Mutations in a nanobody designed against the toxin HicA

The target was the bacterial toxin HicA: MSKQVKLLARMRASPQSVTYTELFNFCCDVFGDPRQNGTSHAVFKTPWPGDPRVNIQKSKGGKAKPYQVDQVLAAYDKLMKEADNG

The starting nanobody, numbered sequentially rather than by an antibody scheme, was: QLQLVESGGGLVQAGGSLRLSCTASGSYFLIGWFRQGPGKEREFVAVINASSGRKYYVDSVKGRFTISRDNAKNTLYLQMNSLKSEDTAVYYCAAFALSDYGVEDYWGKGTRVTVSS

Predicted complex (target, then binder):
Amino acid sequence: MSKQVKLLARMRASPQSVTYTELFNFCCDVFGDPRQNGTSHAVFKTPWPGDPRVNIQKSKGGKAKPYQVDQVLAAYDKLMKEADNG
Amino acid sequence: QLQLVESGGGLVQAGGSLRLSCTASGSYFLIGWFRQGPGKEREFVAVINASSGRKYYVDSVKGRFTISRDNAKNTLYLQMNSLKSEDTAVYYCAAFALSDYGVEDYWGKGTRVTVSS
Repeated sequence: MSKQVKLLARMRASPQSVTYTELFNFCCDVFGDPRQNGTSHAVFKTPWPGDPRVNIQKSKGGKAKPYQVDQVLAAYDKLMKEADNG
Repeated sequence: QLQLVESGGGLVQAGGSLRLSCTASGSYFLIGWFRQGPGKEREFVAVINASSGRKYYVDSVKGRFTISRDNAKNTLYLQMNSLKSEDTAVYYCAAFALSDYGVEDYWGKGTRVTVSS
């Protein structure tokens, strides 16, 4: 079972359970190395201009921010749909 | 620690219906169904959040499958309608719970669904 499949299920139905580290690693796997990377934030490139953006920030307890989990899901879904057209 | 027991699998003709059950022996924050078809990797089917009731389905089952819970029995259901041969798989109940060390996933042994044409 791929770690990505399990994490996607949590991202979609329980975003508040997702840690920053889990989200960071997912973004690296999907979008590649971040264009900006700090101890508590990262910005990833997308092949499109504007939204959805892939910016993630660490919050209390090492968790990801739920709205950023939702933004990453939107970017992932968009990326997968565009890959199917290729 | 958390034990999951699936039941309800079987042989059914295409277009038919089947209901899977999963009884849980403890607490979780997210529970759902995954499946593994012949020669394939295990894939996500549907999940339900234990607190909010938020549900999510893989696109290929939307409108055909319904996930639900009976809290009194601590039992998860998957109602599968309009079954297709592509739905043939071992179906696994999976639950996600918090421990001192983070999120842990627990799995049942699976129940086999075979859809014949």

All structures and changes in binding described here were predicted by computer, and none was measured in the laboratory.

1. S51D, in the nanobody's second complementarity-determining region (CDR2), improved predicted binding over the starting design. Neither Ser51 nor Asp51 made a persistent contact with HicA, so the contacts did not explain the gain. One possibility is that an added negative charge suited, at a distance, a target site rich in lysine and arginine. The mutation was carried forward.

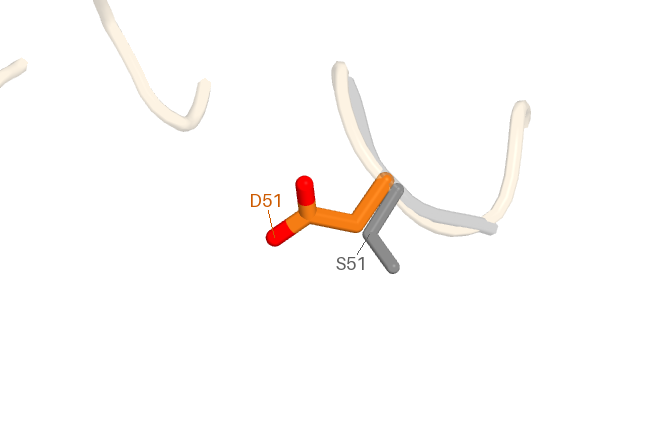
S51D is shown with the old side chain in gray and the new one in orange; target residues, blue in the close-ups, are too distant to appear here. The close-ups each come from a single predicted structure, whose polar contacts are dashed; a bond that most other predictions lack is treated as absent in the text.

2. L30F, in CDR1, scored far below the best design so far. Leu30 had rested against Arg10 and Ala13 of the target, whereas the Phe30 variant could not be placed reliably on HicA. Both side chains are hydrophobic, so the likely difficulty was fitting a larger, rigid ring so close to the target helix. Leucine was retained.

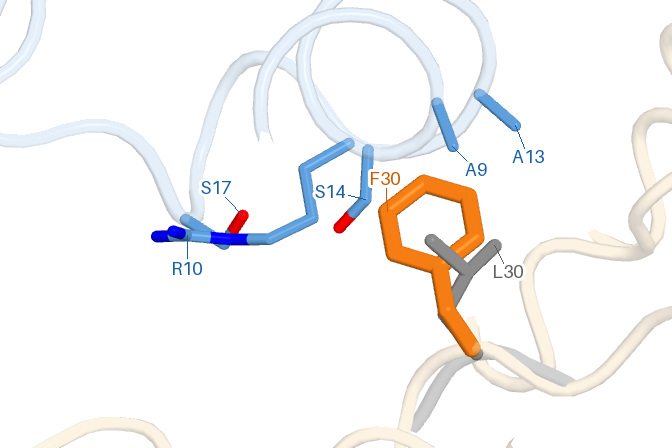
L30F, with the variant overlaid on the earlier pose, is shown beside target Ala9, Arg10, Ala13, Ser14 and Ser17.

3. With R54N, in CDR2, predicted binding was reduced. Arg54 had formed a hydrogen bond to the backbone of target Arg12 and lain against target Ala13, but Asn54 kept no regular contact, probably because it was too short to reach. Nanobody Tyr56 also lost its hydrogen bond to target Arg12. New packing of nanobody Phe34 on target Ala9, and of Tyr56 on target Ala13, did not compensate, and the mutation was dropped.

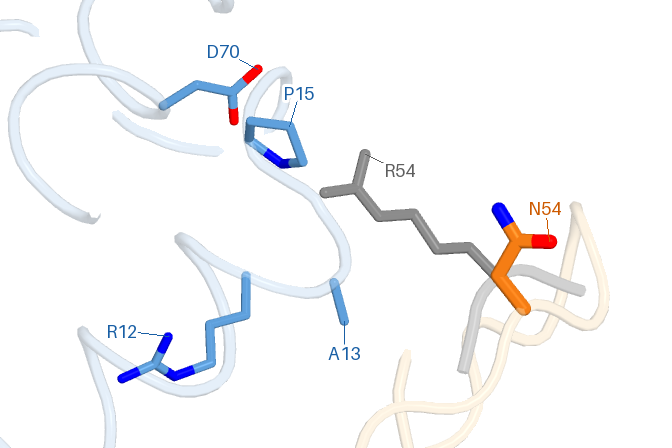
R54N is shown with Arg12, Ala13, Pro15 and Asp70 of HicA.

4. N49L, also in CDR2, was strongly disfavored by the calculation. The amide of Asn49 had been hydrogen-bonded to the backbone of target Ala13, and with leucine no dependable binding mode emerged. Leucine is similar in size to asparagine, but its side chain cannot form hydrogen bonds, so it may have left a polar backbone group covered and without a partner. Asn49 stayed.

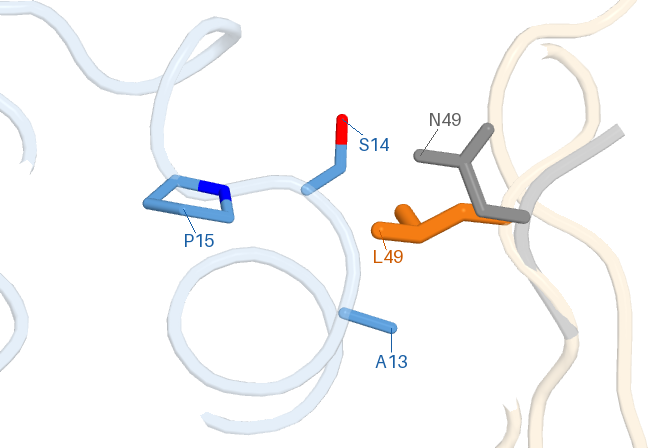
N49L, superimposed on the earlier pose, appears next to target Ala13, Ser14 and Pro15.

5. D105W, near the end of CDR3, gave a poorer predicted binder. Asp105 had packed against target Lys6 and formed a salt bridge with it. The variant adopted a different pose, in which Trp105 lay against target Gln71. Replacing a small carboxylate with a bulky, neutral indole removed the charge pair, which had plausibly helped to orient the nanobody. The change was not kept.

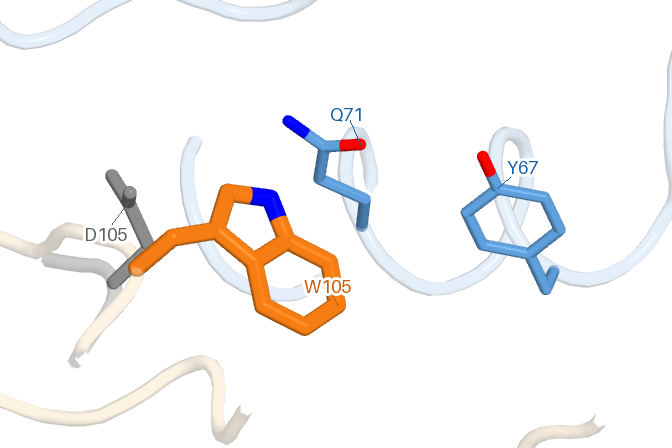
D105W is shown near target Tyr67 and Gln71, with the earlier nanobody overlaid on the variant's pose.

6. The V47L variant, altered in the strand leading into CDR2, was expected to be a much weaker binder. Val47 had only grazed Ala9 and Ala13 of HicA, which might have suggested room for a larger residue, yet the Leu47 complex could not be modelled with confidence. These small alanines probably let the target helix approach so closely that a longer, differently branched side chain did not fit. Valine remained.

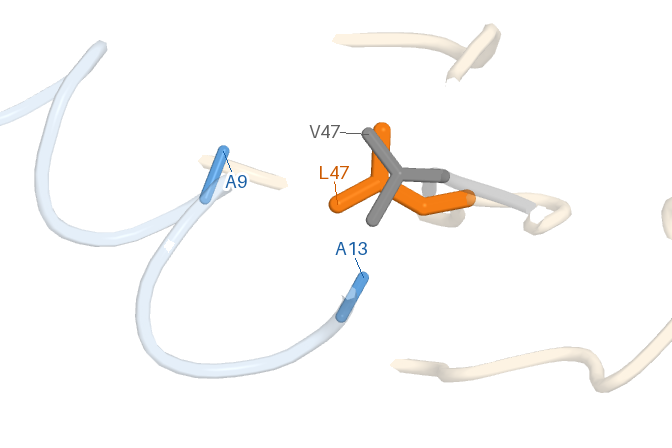
V47L is drawn with Ala9 and Ala13 of the target.

7. Y56E, at the far end of CDR2, scored below the best design so far. Tyr56 had both packed against target Arg12 and formed a hydrogen bond with it. Glu56 touched target Arg12 and Ala13 but made neither a hydrogen bond nor a salt bridge, and nanobody Arg54 lost its packing on target Ala13. An opposite charge beside the arginine was apparently no substitute for the reach and flat ring of tyrosine, which was retained.

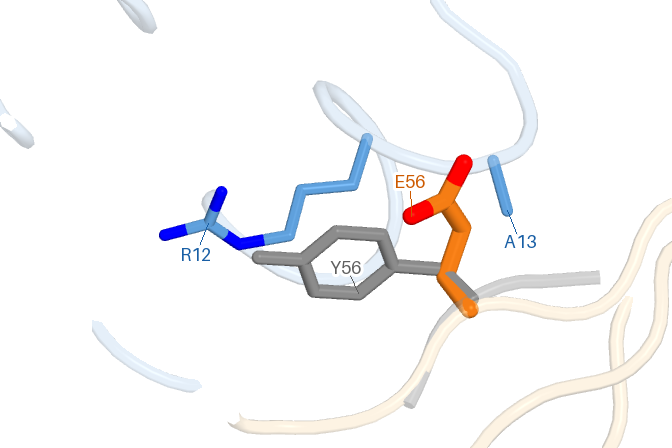
Y56E is shown alongside target Arg12 and Ala13.

8. F29L, in CDR1, greatly reduced predicted binding. The ring of Phe29 had covered target Ser14 and Ser17, where a short loop leads into the next helix. With leucine, the position of the nanobody on HicA became uncertain. Hydrophobic character alone thus seemed insufficient, and a broad aromatic face may have been the better match for these small residues. The mutation was discarded.

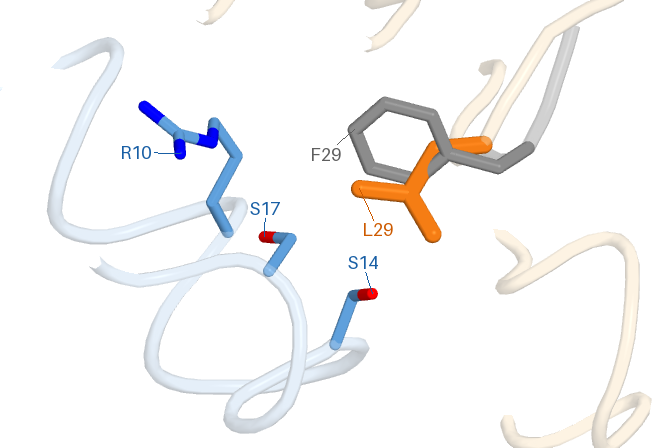
F29L, placed in the earlier pose, is shown with target Arg10, Ser14 and Ser17.

9. N49Y produced a far poorer predicted binder. In place of the complex in which Asn49 bonded to the backbone of target Ala13, the calculation gave no well-defined arrangement. Tyrosine can donate a hydrogen bond, but its hydroxyl lies much farther out than the asparagine amide. Together with trial 4, this suggested that the position needed a side chain both short and polar, and asparagine was kept.

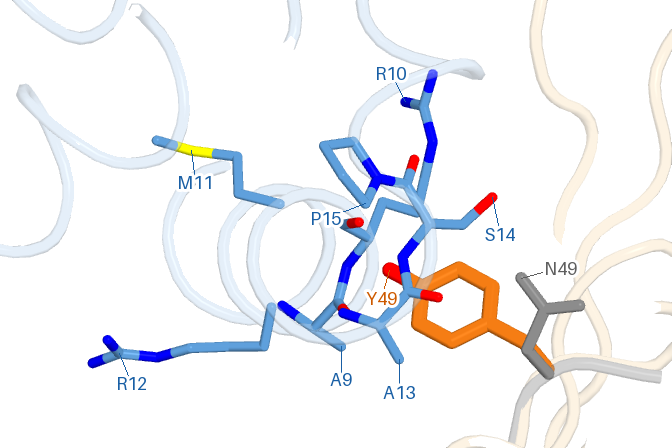
N49Y is overlaid on the earlier pose, beside the target segment from Ala9 to Pro15.

10. L30A was favored by the calculation. Leu30 had packed against target Arg10 and Ala13, whereas Ala30 only brushed the latter. Around it, nanobody Phe29, Phe34 and Val47 gained packing on target Arg10, Ala9 and Ala13, respectively, although nanobody Arg54 and Phe96 lost theirs on target Ala13 and Lys6. The smaller residue may have let its neighbors settle more closely onto the helix. That reading fitted the ranking at this position, with alanine above leucine and phenylalanine far below. L30A joined S51D in the best design so far.

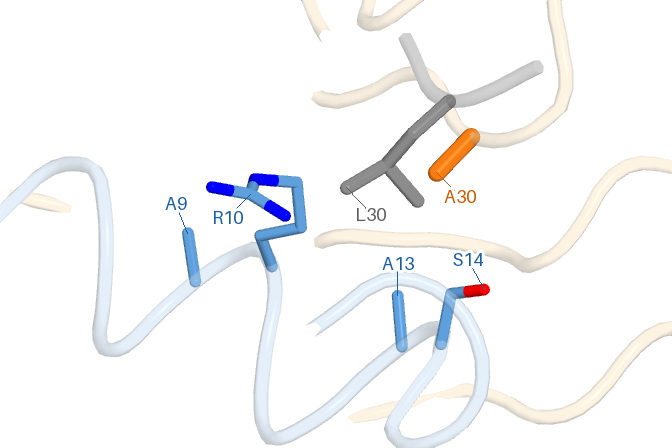
L30A is shown with Ala9, Arg10, Ala13 and Ser14 of HicA.

11. Predicted binding was reduced by F96Y, at the start of CDR3. Phe96 had lain against target Ala9 and Arg10. Tyr96 kept the Arg10 contact and added a hydrogen bond to the backbone of target Lys6, but no longer packed against Ala9. A hydroxyl entering an interface must give up its bonds to water, and the new bond may not have repaid both that cost and the lost packing. Phe96 was retained.

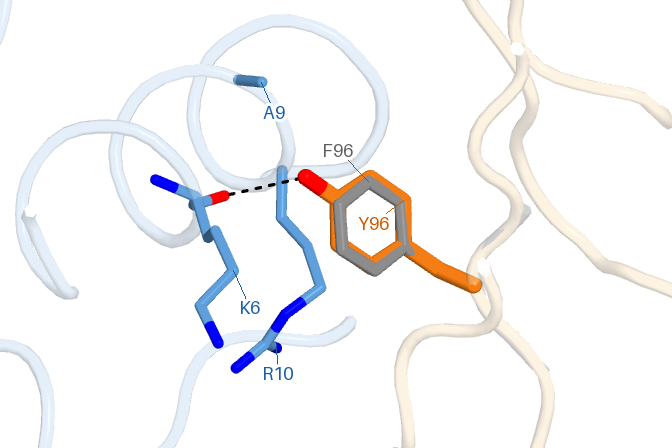
F96Y appears with target Lys6, Ala9 and Arg10.

12. D105E scored far below the best design so far. Asp105 had been paired with target Lys6 through packing and a salt bridge, and although glutamate preserved the charge, the variant had no reliable placement. Its extra methylene group may have carried the carboxylate out of position, implying that length mattered as well as charge. The contacts did not explain why this conservative change cost so much more than tryptophan had. Aspartate stayed.

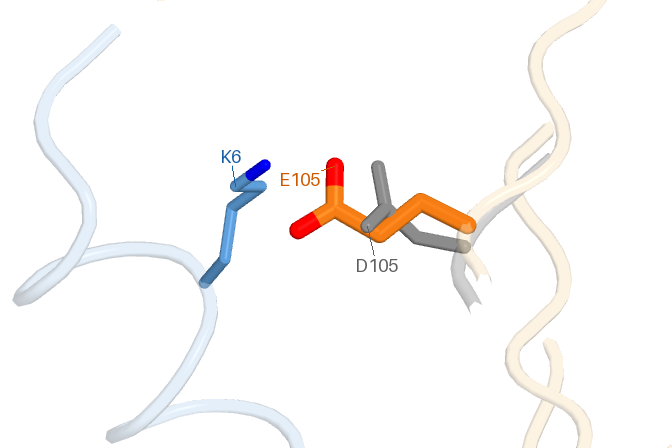
D105E, superimposed on the earlier pose, is drawn with target Lys6.

13. Y56I was strongly disfavored by the calculation. Tyr56 had supplied packing and a hydrogen bond to target Arg12, and with Ile56 no convincing complex was predicted. The short, branched isoleucine offers neither a flat face for an arginine to lie against nor a polar tip. As glutamate had also fallen short, the combination of ring and hydroxyl was probably what suited this site. The mutation was set aside.

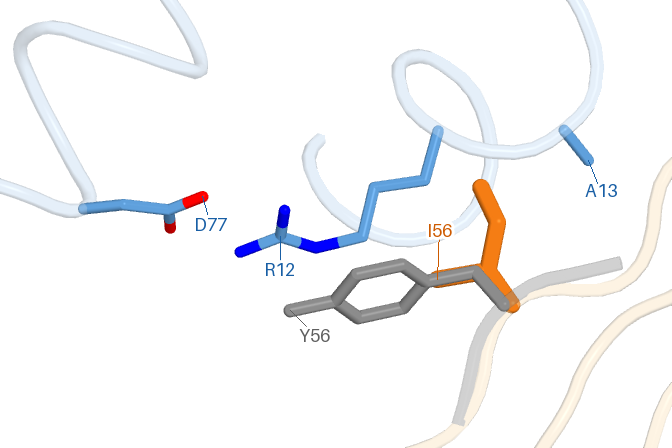
Y56I, placed in the earlier pose, is shown near target Arg12, Ala13 and Asp77.

14. With L98Y, in CDR3, the nanobody was expected to be a stronger binder. Leu98 had made no lasting contact with HicA, whereas Tyr98 packed against target Ser17, a residue also contacted by nanobody Phe29. The longer aromatic side chain appeared to extend the interface without displacing existing contacts. No hydrogen bond from its hydroxyl to the target was seen, so reach and surface area were the likelier reasons for the gain. L98Y was carried forward with S51D and L30A.

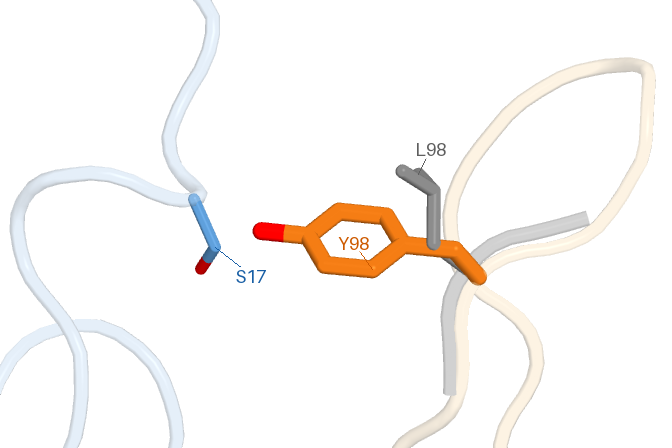
L98Y is shown beside Ser17 of the target.

15. V103H, also in CDR3, made a much poorer predicted binder. Val103 had packed against target Arg10, and His103 kept that contact while adding hydrogen bonds to target Arg10 and Glu22. Elsewhere, however, nanobody Tyr56 lost its hydrogen bond to target Arg12, and nanobody Tyr98 and Asp105 lost their packing on target Ser17 and Lys6, respectively. Accommodating the larger, polar ring may have shifted the nanobody, gaining local bonds at the expense of the wider fit. Valine was kept.

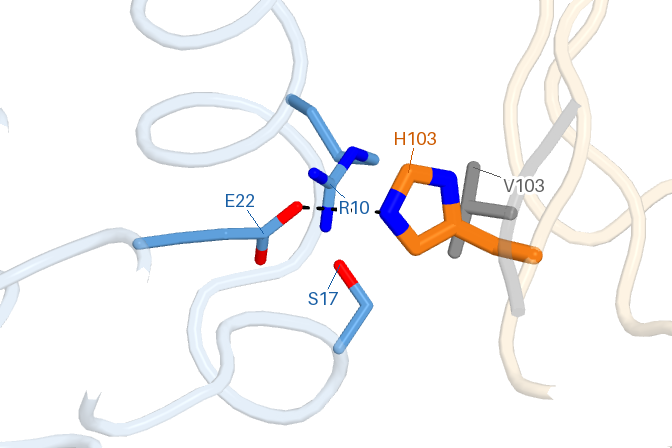
V103H is drawn with Arg10, Ser17 and Glu22 of HicA.

16. F96E sharply reduced predicted binding. Phe96 had covered target Ala9 and Arg10, and the glutamate variant yielded no trustworthy model of the complex. Although a carboxylate might have paired with the arginine, it would also have put a charge against the methyl group of the alanine. Taken with trial 11, the result suggested a preference for a nonpolar ring here, despite the positive charge nearby. The mutation was not adopted.

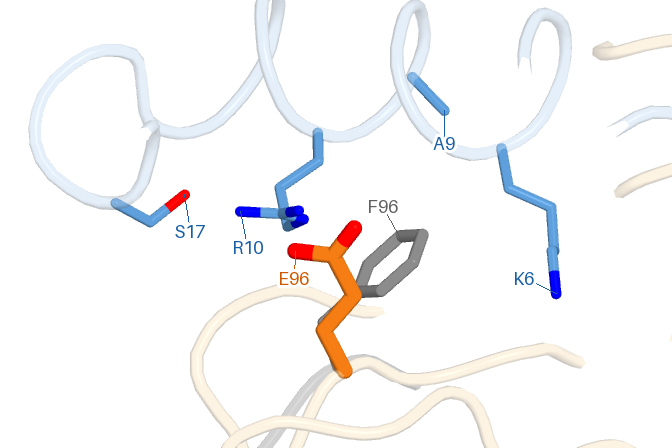
F96E, overlaid on the earlier pose, is shown with target Lys6, Ala9, Arg10 and Ser17.

The best design overall was L30A/S51D/L98Y, which scored far above the starting nanobody and had a confidently predicted interface. Its sequence was: QLQLVESGGGLVQAGGSLRLSCTASGSYFAIGWFRQGPGKEREFVAVINADSGRKYYVDSVKGRFTISRDNAKNTLYLQMNSLKSEDTAVYYCAAFAYSDYGVEDYWGKGTRVTVSS

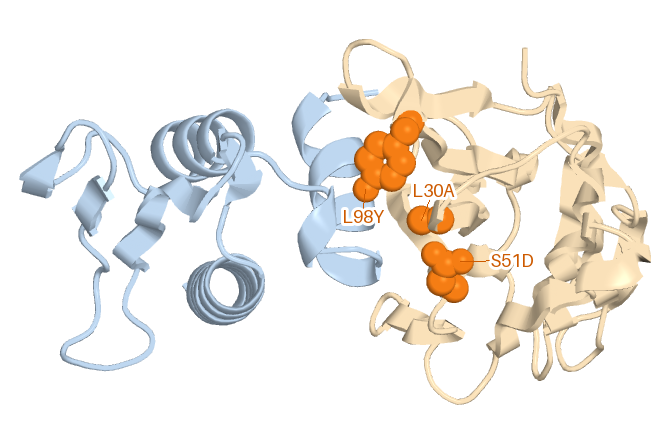
The whole final complex is shown with HicA in pale blue, the nanobody in pale orange and the side chains of L30A/S51D/L98Y as orange spheres.

Overall, the predictions favored a binder that laid a closely fitting, largely aromatic surface over the N-terminal region of HicA. In the final model, nanobody Phe29 covered target Arg10, Ser14 and Ser17, while nanobody Phe96 lay on target Ala9 and Arg10, and nanobody Tyr98 reached target Ser17. Aromatic rings were preferred to leucine at positions 29 and 98, and a nonpolar ring was preferred at 96. Compact side chains were favored at nanobody Ala30 and Val47, near target Ala13, and at nanobody Val103, against target Arg10. The nanobody's framework residues Phe34, Arg42, Phe44 and Trp107 together covered target Met1, Val5, Lys6 and Ala9, but were not varied.

The favored polar residues appeared to depend on precise reach. On the nanobody, the short Asn49 bonded to the backbone of target Ala13, and the long Arg54 bonded to that of target Arg12, also touching target Pro15 and forming a salt bridge with target Asp70 in the final model. Tyrosine was preferred at nanobody position 56, against target Arg12, and aspartate at 105, against target Lys6. An added negative charge was favored at position 51, outside the contact surface, but not in place of the rings at 56 or 96. The changes to avoid, according to the predictions, were added bulk at nanobody positions 30, 47 and 103, altered length or chemistry at the polar contacts, and new hydrogen bonds gained at the cost of existing packing.